Designing a minibinder against DinB

The target is damage-inducible protein DinB from Acidobacteriota, or possibly one domain of it.

Target sequence: MSLTPNQAKVIADYTLTDYEHERAPTKRVISAVPAGQESYAPSAKCMKSLDLAWHLASSELFFLNGVCSGQFSSGESKRPDHIRNAQDVLAWYEENLPPAVARARQLSAEQLAQVIDFFGMMQLPGVVYLTLMVKHSAHHRGQLSAYLRPMGAKVPGIYGPSGDTQ

The site is largely helical. It includes the target's N-terminal segment, a hydrophobic stretch from Phe118 to Pro125, and a helix bearing Leu132, Lys135, His136, His139, His140 and Gln143. The binder has 77 residues.

Starting binder: GDDDLDEEIRRILREAANGPDPAARAMARMLLAMFADPFAFIDEDFQAFVENLELDDEAYERFKKGARQFFGYDLDD

Here is the predicted structure of the unmutated complex.
């Protein structure tokens, strides 16, 4: 895939603006993970709820840093020991994501159009990884939302006026 | 518009899913499934998918790095 620098910049500005609208729903789903439910999973093969919440939050920084630096590298994948509950994830998210988004908004059109390798499997323009980040976060937000009812939490939009209120 | 970019991404993933690199094929198939169905791989489907991969050691190591970033699973454990 090739994009002109101007196309890449227009797409990036739109994508980052769209992403900003998705941060509030992401925070809502993470915050809905109840205390005491950090190890819940639908089956032994699924991620535990806190690990999923951490993956959702930390992957956004991974994509933003990779695009901003022009390279993806293997990083620590395990949830840090100090991230012990949903509130720790949210605090980390609020501290780390806004500055990373601000850096991405300052990328030049040429940087956004430059092709970045993804572990030898894909070679895509930087801006495309921003689009993939948004889709990836939507996927995991939906996944974490599906965990919420079994954990005894209300799911935004599922328990609205048509559901549990009658 | 945004629909055009989404379709171009899916086209690239479909090309990779049918291309020569086995790690790229496996990753592309996962990403296509994930983008078609937001609930894909939220249960045992991911493990079944991984168990049916036929990757040599080099391709599997590359696949694990990408799978970790998109699904958070540590396939070494």
């Amino acid at each position: 895939m090739s994009l002109t620098p101007n196309q890449a910049k227009v797409i990036a500005d739109y994508t980052l603006t769209d992403y900003e609208h998705e941060r509030a729903p992401t925070k809502r789903v993470i915050s809905a993970v109840p205390a005491g439910q950090e190890s819940y999973a639908p089956s032994a093969k699924c991620m535990k709820s806190l690990d999923l919440a951490w993956h959702l939050a930390s992957s956004e920084l991974f994509f933003l840093n990779g695009v901003c630096s022009g390279q993806f590298s293997s990083g620590e994948s395990k949830r840090p020991d100090h991230i012990r509950n949903a509130q720790d994830v949210l605090a980390w998210y609020e501290e780390n994501l806004p500055p990373a988004v601000a850096r991405a908004r300052q990328l030049s059109a040429e940087q956004l159009a430059q092709v970045i390798d993804f572990f030898g499997m894909m070679q895509l323009p930087g801006v495309v990884y921003l689009t993939l980040m948004v889709k990836h976060s939507a996927h995991h937000r939906g996944q974490l939302s599906a965990y919420l009812r079994p954990m005894g939490a209300k799911v935004p939009g599922i328990y609205g006026p048509s559901g549990d209120t009658q | 518009g945004d629909d055009d970019l989404d379709e171009e991404i899916r086209r690239i993933l479909r090309e990779a899913a049918n291309g020569p690199d086995p790690a790229a094929r496996a990753m592309a198939r996962m990403l296509l499934a994930m983008f078609a169905d937001p609930f894909a791989f939220i249960d045992e489907d991911f493990q079944a998918f991984v168990e049916n991969l036929e990757l040599d050691d080099e391709a599997y190591e590359r696949f694990k790095k990408g799978a970790r970033q998109f699904f958070g699973y540590d396939l070494d454990d």

All structures and binding outcomes here come from computation, not measurement. Each mutant is compared with the parent sequence, meaning the best design up to that point.

Does a binder with alanine in place of Glu8 and proline in place of Phe70 gain or lose affinity? It is predicted to lose a great deal, so the parent sequence stays. Glu8 lies in helix 1, against the target's Met1. Phe70, in helix 4, touches the target's Phe63, Phe118 and His136, and its backbone hydrogen-bonds to His136 and His140. The mutant cannot be placed reliably on the target. Proline may disrupt this well-connected stretch of helix, though the alanine could also contribute.

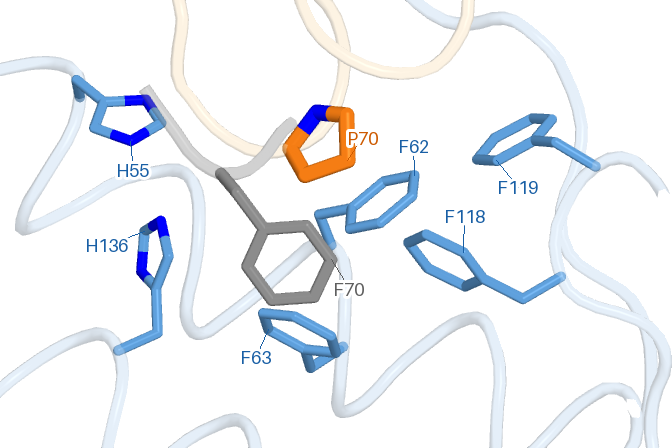
Proline in place of Phe70 near the target's Phe63, Phe118 and His136, with the old side chain gray, the new one orange and target residues blue. These views use one predicted model apiece and draw its polar contacts as dashes; only those that persist from model to model count as bonds in the text.

What do tyrosine in place of Met34 and asparagine in place of Phe70 do to the interaction? They loosen it greatly in the prediction, and neither is kept. Met34, in helix 2, rests on the target's His139 in the parent sequence, but again the mutant has no trustworthy bound structure. Small, polar asparagine seems ill suited to the aromatic surroundings of position 70, and tyrosine may be too bulky at 34. Their effects cannot be separated.

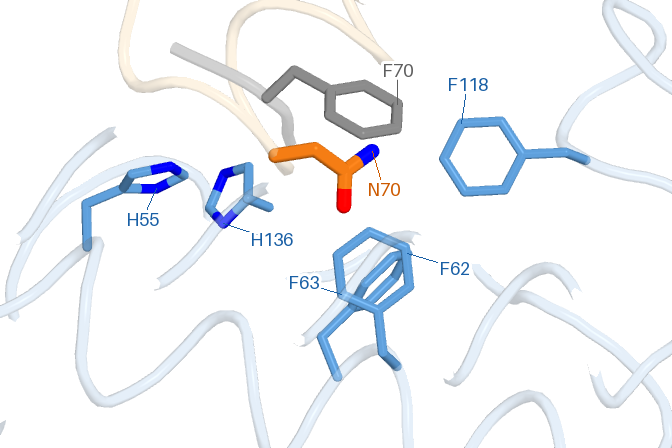
Asparagine in place of Phe70, with the target's Phe63, Phe118 and His136.

Does phenylalanine in place of Met30 strengthen the binder's hold? Yes, predicted binding is stronger, and this mutant becomes the parent sequence. Neither side chain at this helix 2 position makes lasting contact with the target, yet the binder shifts. Its Leu5 gains the target's Tyr14, its Ile9 gains Ile11, and its Arg11 hydrogen-bonds to the backbone of Ser2. Meanwhile its Asp6 loses a salt bridge to Lys135, Glu8 leaves Met1, and Ile12 leaves Leu124. The ring may act by changing the binder's internal packing.

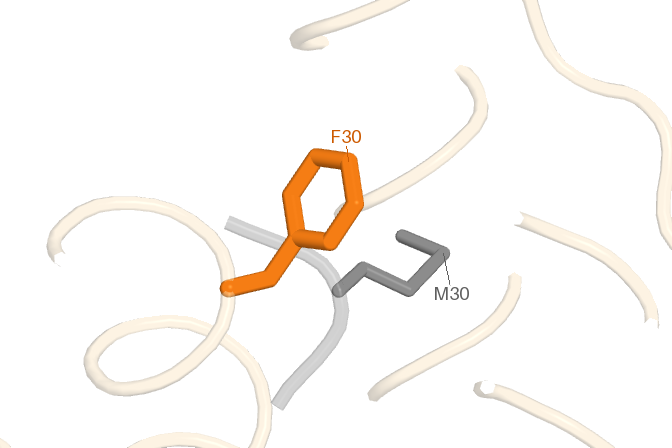
Phenylalanine in place of Met30, with no target residue near enough to draw.

What do leucine in place of Gly66 and methionine in place of Phe70 do to the strength of the complex? They are predicted to strengthen it, and both carry forward. Gly66, in helix 4, only grazes the target's Met121, whereas leucine packs against Phe118, Met121 and Met122. Met70 touches less than the ring did, but keeps Phe118 and the backbone bond to His136. In binder helix 2, Phe35 gains the target's Thr131 and Leu132, while Ala23, Ala24 and Met27 leave Met121. Leucine plausibly fills a hydrophobic gap, and it favors a helix more than glycine does, but the gain belongs to the pair.

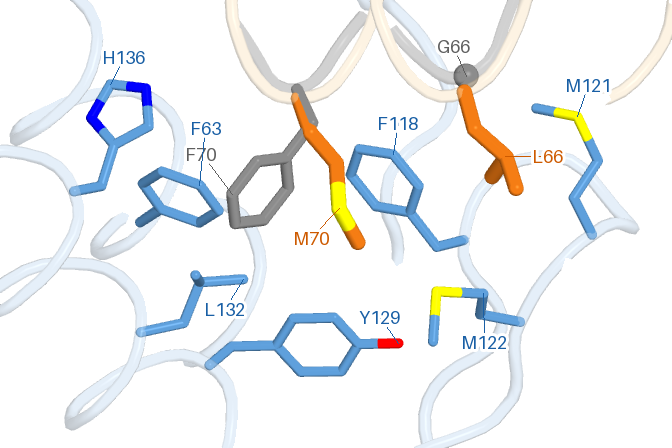
Leucine in place of Gly66 and methionine in place of Phe70, near the target's Phe118, Met121, Met122 and His136.

Where does a mutant with aspartate in place of Ala36 and glutamine in place of Gly72 land relative to the parent sequence? Above it in predicted binding, so it takes over as the parent sequence. Position 36, in helix 2, has no persistent target contact either way. In the loop after helix 4, Gly72 hardly reaches the target's Met47 and His55, while the longer glutamine lies against both. The binder's Asp43 also gains a hydrogen bond to the target's Gln143, and its Arg62 meets Met121. Glutamine offers the more visible explanation, although aspartate may help indirectly.

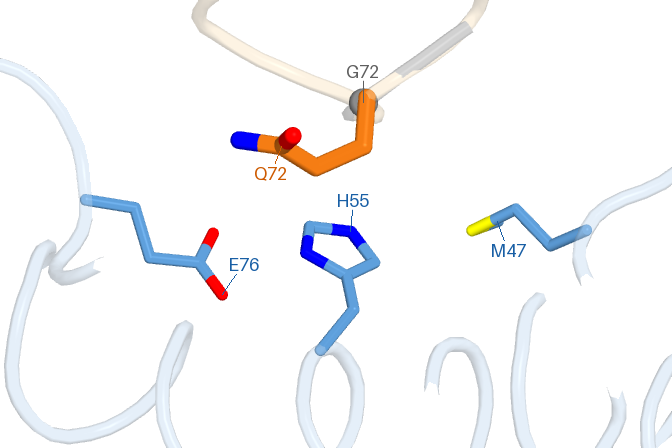
Glutamine in place of Gly72, with the target's Met47, His55 and Glu76.

Would serine in place of Ile12 and phenylalanine in place of Lys65 be a step backward? Yes, a large one for predicted binding, and both are dropped. Ile12, in helix 1, nestles among the target's Met1, Leu3, Pro125 and Val128. Serine instead touches Leu124 and hydrogen-bonds to the backbone of Gln123. In helix 4, position 65 trades the target's Met121 for Phe119, and the binder's Arg11 also loses its bond to Ser2. A new hydrogen bond probably cannot repay the lost hydrophobic packing, though Phe65 may share the blame.

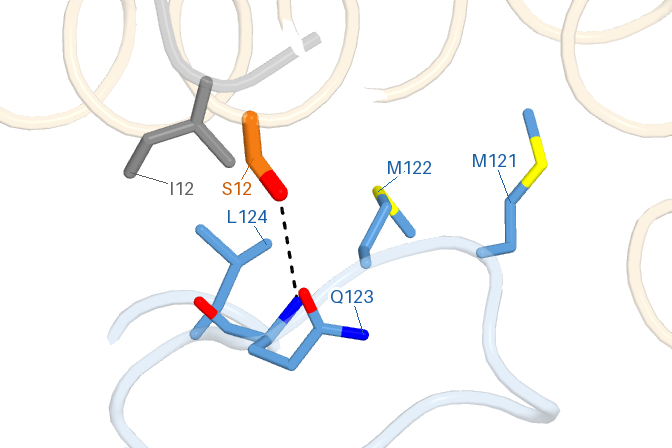
Serine in place of Ile12 near the target's Gln123 and Leu124, with the old binder overlaid on the new pose.

Is affinity gained or lost with tryptophan in place of Tyr73? The prediction is a loss, and tyrosine stays. This loop residue lies against the target's Met47 and His140 and hydrogen-bonds to His139. Tryptophan merely brushes His139. The binder's Gln72 gains a hydrogen bond to the target's Glu76, but Asp43 loses its bond to Gln143. The larger ring, which has no hydroxyl, apparently cannot reproduce tyrosine's fit.

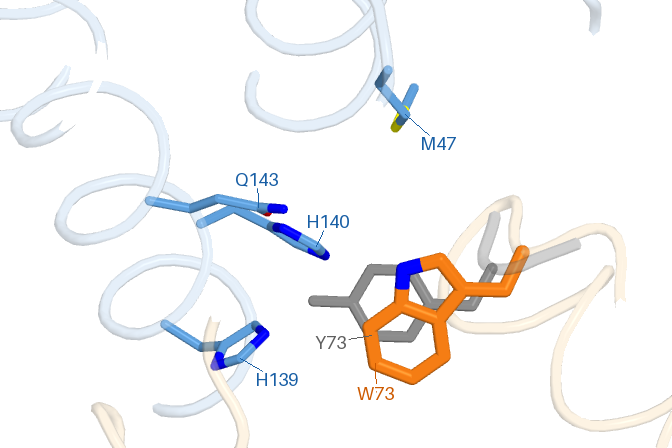
Tryptophan in place of Tyr73, with the target's Met47, His139 and His140.

How do asparagine in place of Pro38 and methionine in place of Leu66 affect the interaction? The modelled interaction is much looser, so neither is adopted. Pro38, in the loop after helix 2, touches the target's Ala138 and makes a backbone hydrogen bond to His139. Asparagine holds neither contact. Nearby, the binder's Met34 leaves His139, and its Phe39 and Ile42 leave Gly142. Met66 keeps the target's Phe118 and Met121 but misses Met122. The losses cluster around the loop, suggesting that rigid proline holds it in shape, although the substitutions are not tested apart.

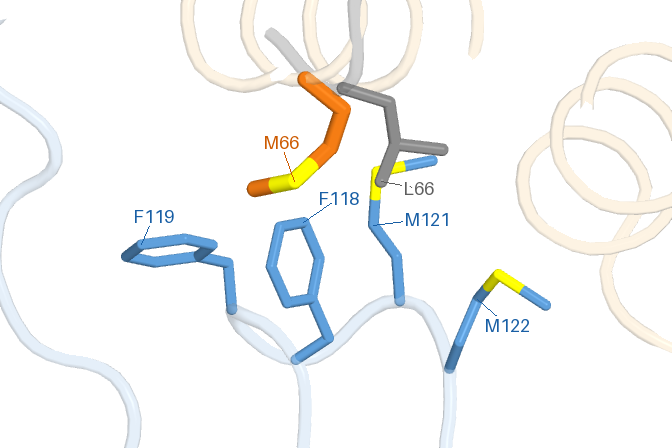
Methionine in place of Leu66, with the target's Phe118, Met121 and Met122.

Do isoleucine in place of Leu66 and tyrosine in place of Phe71 give the binder a firmer hold? No, predicted binding stays about where it is, and the parent sequence is retained. Isoleucine keeps the target's Phe118 and Met121 and exchanges Met122 for Phe119. At the end of helix 4, Tyr71 keeps His136 and His139 and adds His140, but lacks Phe71's backbone bond to His55. The binder's Arg68 gains a salt bridge to the target's Glu76, while Met34 and Phe35 lose some packing. These conservative changes seem to trade contacts evenly.

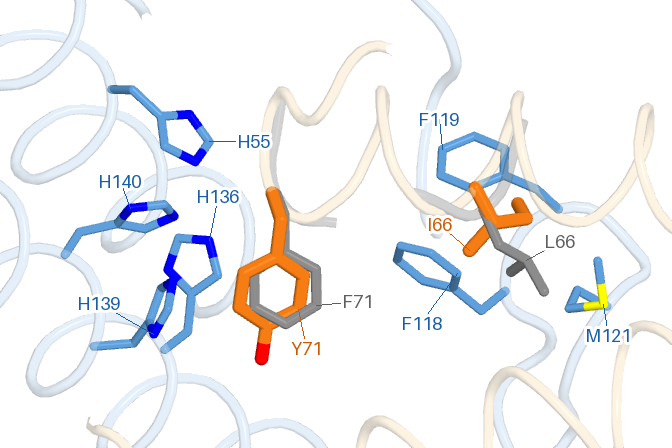
Isoleucine in place of Leu66 and tyrosine in place of Phe71, near the target's Phe118, Met121, His136 and His139.

What happens to the strength of the complex with aspartate in place of Glu15 and alanine in place of Lys65? Nothing notable is predicted, and the parent sequence stands. Glu15, in helix 1, touches the target's Met1 and hydrogen-bonds to its backbone, and the shorter aspartate loses both contacts. Alanine at 65 still touches Met121. Unless the two effects cancel, neither the bond to Met1 nor lysine's length and charge seems to matter much.

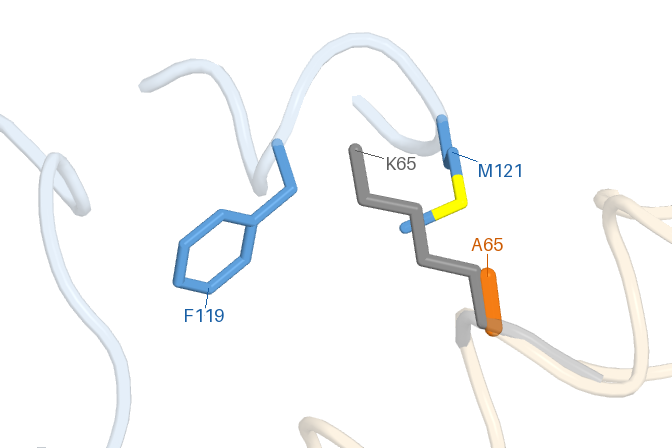
Alanine in place of Lys65, with the target's Phe119 and Met121.

How does a mutant with histidine in place of Phe30 and leucine in place of Phe35 compare with the parent sequence? It falls far below in predicted binding and is set aside. In the parent sequence, Phe30 only skims the target's His139, while Phe35 lies across Thr131, Leu132 and Lys135. No dependable complex emerges for the mutant. Polar histidine may upset the binder's own packing, leucine may cover too little of the target's helix, or both.

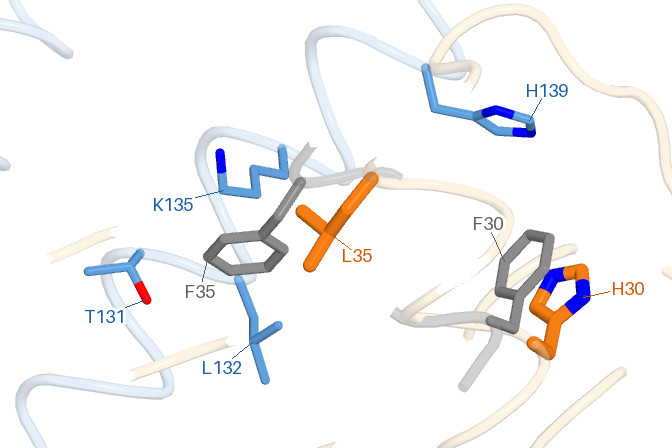
Histidine in place of Phe30 and leucine in place of Phe35, near the target's Thr131, Leu132, Lys135 and His139.

Would isoleucine in place of Tyr73 set the binder back? Yes, predicted binding worsens, and tyrosine again stays. Isoleucine keeps none of tyrosine's contacts with the target's Met47, His139 and His140, and the binder's Asp43 loses its bond to Gln143. Since both a larger and a smaller hydrophobic residue do worse, this spot probably favors tyrosine's particular combination of reach, flat ring and hydroxyl.

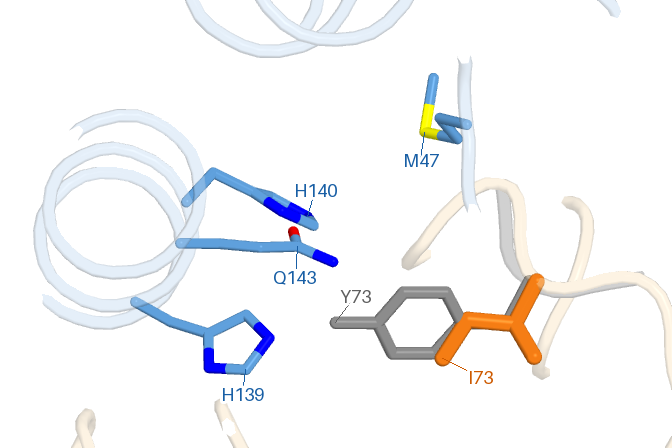
Isoleucine in place of Tyr73, with the target's Met47, His139 and His140.

Does affinity rise or fall with leucine in place of Ala16 and leucine in place of Arg62? It is predicted to fall sharply, and both are discarded. Ala16, in helix 1, sits just within reach of the target's Met1 and Met122, and Arg62, in helix 4, leans on Met121. The mutant's position on the target is too uncertain to show new contacts. Crowding at 16 is one possibility, but the cause remains unresolved.

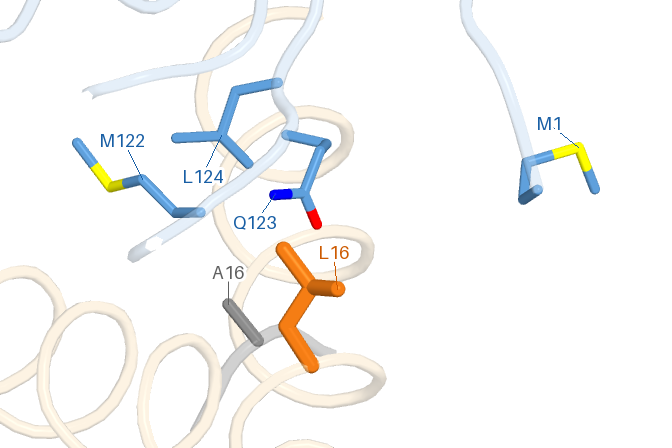
Leucine in place of Ala16, with the target's Met1, Met122 and Leu124.

What does isoleucine in place of Ala23 do to the interaction? It loosens the predicted interaction considerably, so alanine remains. Ala23, in helix 2, has no regular target contact in the parent sequence, and isoleucine reaches the target's Met121. However, the binder's Arg62 loses Met121, Met34 loses His136, and Asp43 loses its bond to Gln143. The branched side chain may nudge the binder out of position, costing more than its new contact provides.

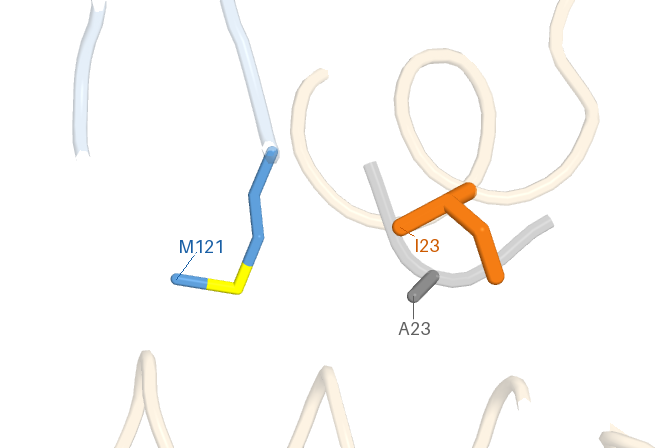
Isoleucine in place of Ala23, beside the target's Met121.

Do phenylalanine in place of Met34 and phenylalanine in place of Met70 strengthen the hold? No, predicted binding becomes much weaker, and both methionines stay. Phe34 keeps the target's Lys135, His136 and His139 and adds Leu132. Phe70 gives up Leu132 but adds Phe62, Phe119 and backbone bonds to His55 and His140. Elsewhere, the binder's Glu15 loses its bond to Met1, Pro38 leaves Ala138, and Asp43 loses its bond to Gln143. The richer local contacts do not explain the decline. Phe70 is accommodated in earlier designs, so the trouble may be Phe34 or crowding between the rings and their neighbors.

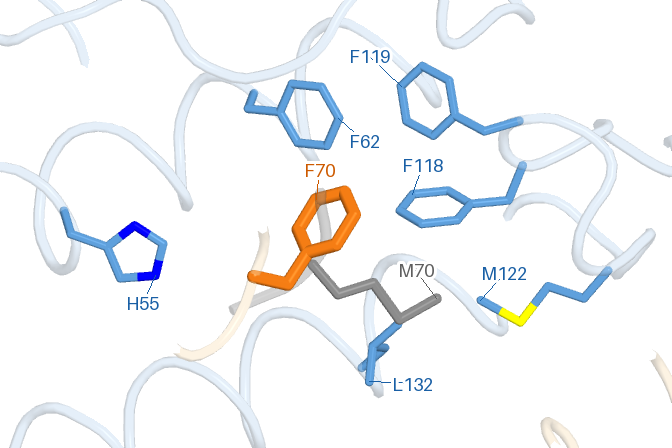
Phenylalanine in place of Met70, with the target's His55, Phe62, Phe118 and Phe119.

The best design overall carries Phe30, Asp36, Leu66, Met70 and Gln72. It is predicted to bind far better than the starting binder, and its interface is modelled with confidence.

Final binder: GDDDLDEEIRRILREAANGPDPAARAMARFLLAMFDDPFAFIDEDFQAFVENLELDDEAYERFKKLARQMFQYDLDD

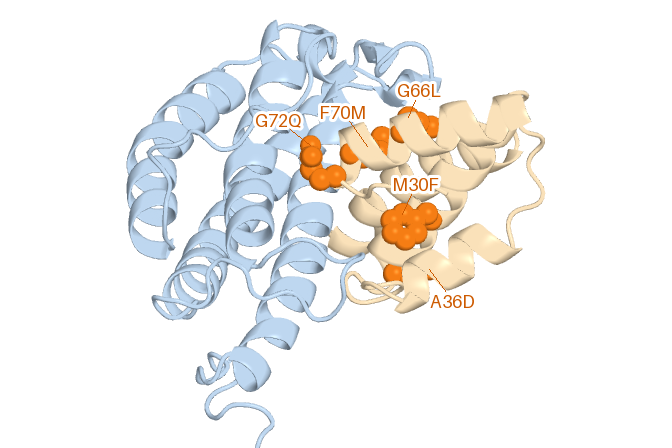
The final complex, with the target pale blue, the binder pale orange and side chains that differ from the start shown as orange spheres.

For this target, the predictions favor hydrophobic packing from three binder helices. Helix 1 brings Leu5, Ile9 and Ile12 to the target's N-terminal region and Val128. Helix 2 lays Met34 and Phe35 along the target's helix from Thr131 to His139, with Phe30 apparently helping indirectly. Helix 4 does well with a branched hydrophobic residue at 66 against Phe118 and Met121, methionine at 70, and an aromatic ring at 71 against His136 and His139.

In the binder's loops, the predictions favor proline at 38, glutamine at 72 against the target's Met47 and His55, and especially tyrosine at 73. The hydrogen bond from the binder's Asp43 to the target's Gln143 looks worth preserving, since several poorer mutants lose it. Binder positions 15 and 65 appear to tolerate shorter side chains.

The predictions argue against isoleucine at 23 and against tryptophan or isoleucine at 73. On the less certain evidence of paired substitutions, they also disfavor proline or asparagine at 70, serine at 12, aromatic rings at 34, replacing the phenylalanines at 30 and 35, and leucines at 16 and 62. Added contacts appear useful only when the rest of the binder stays well seated.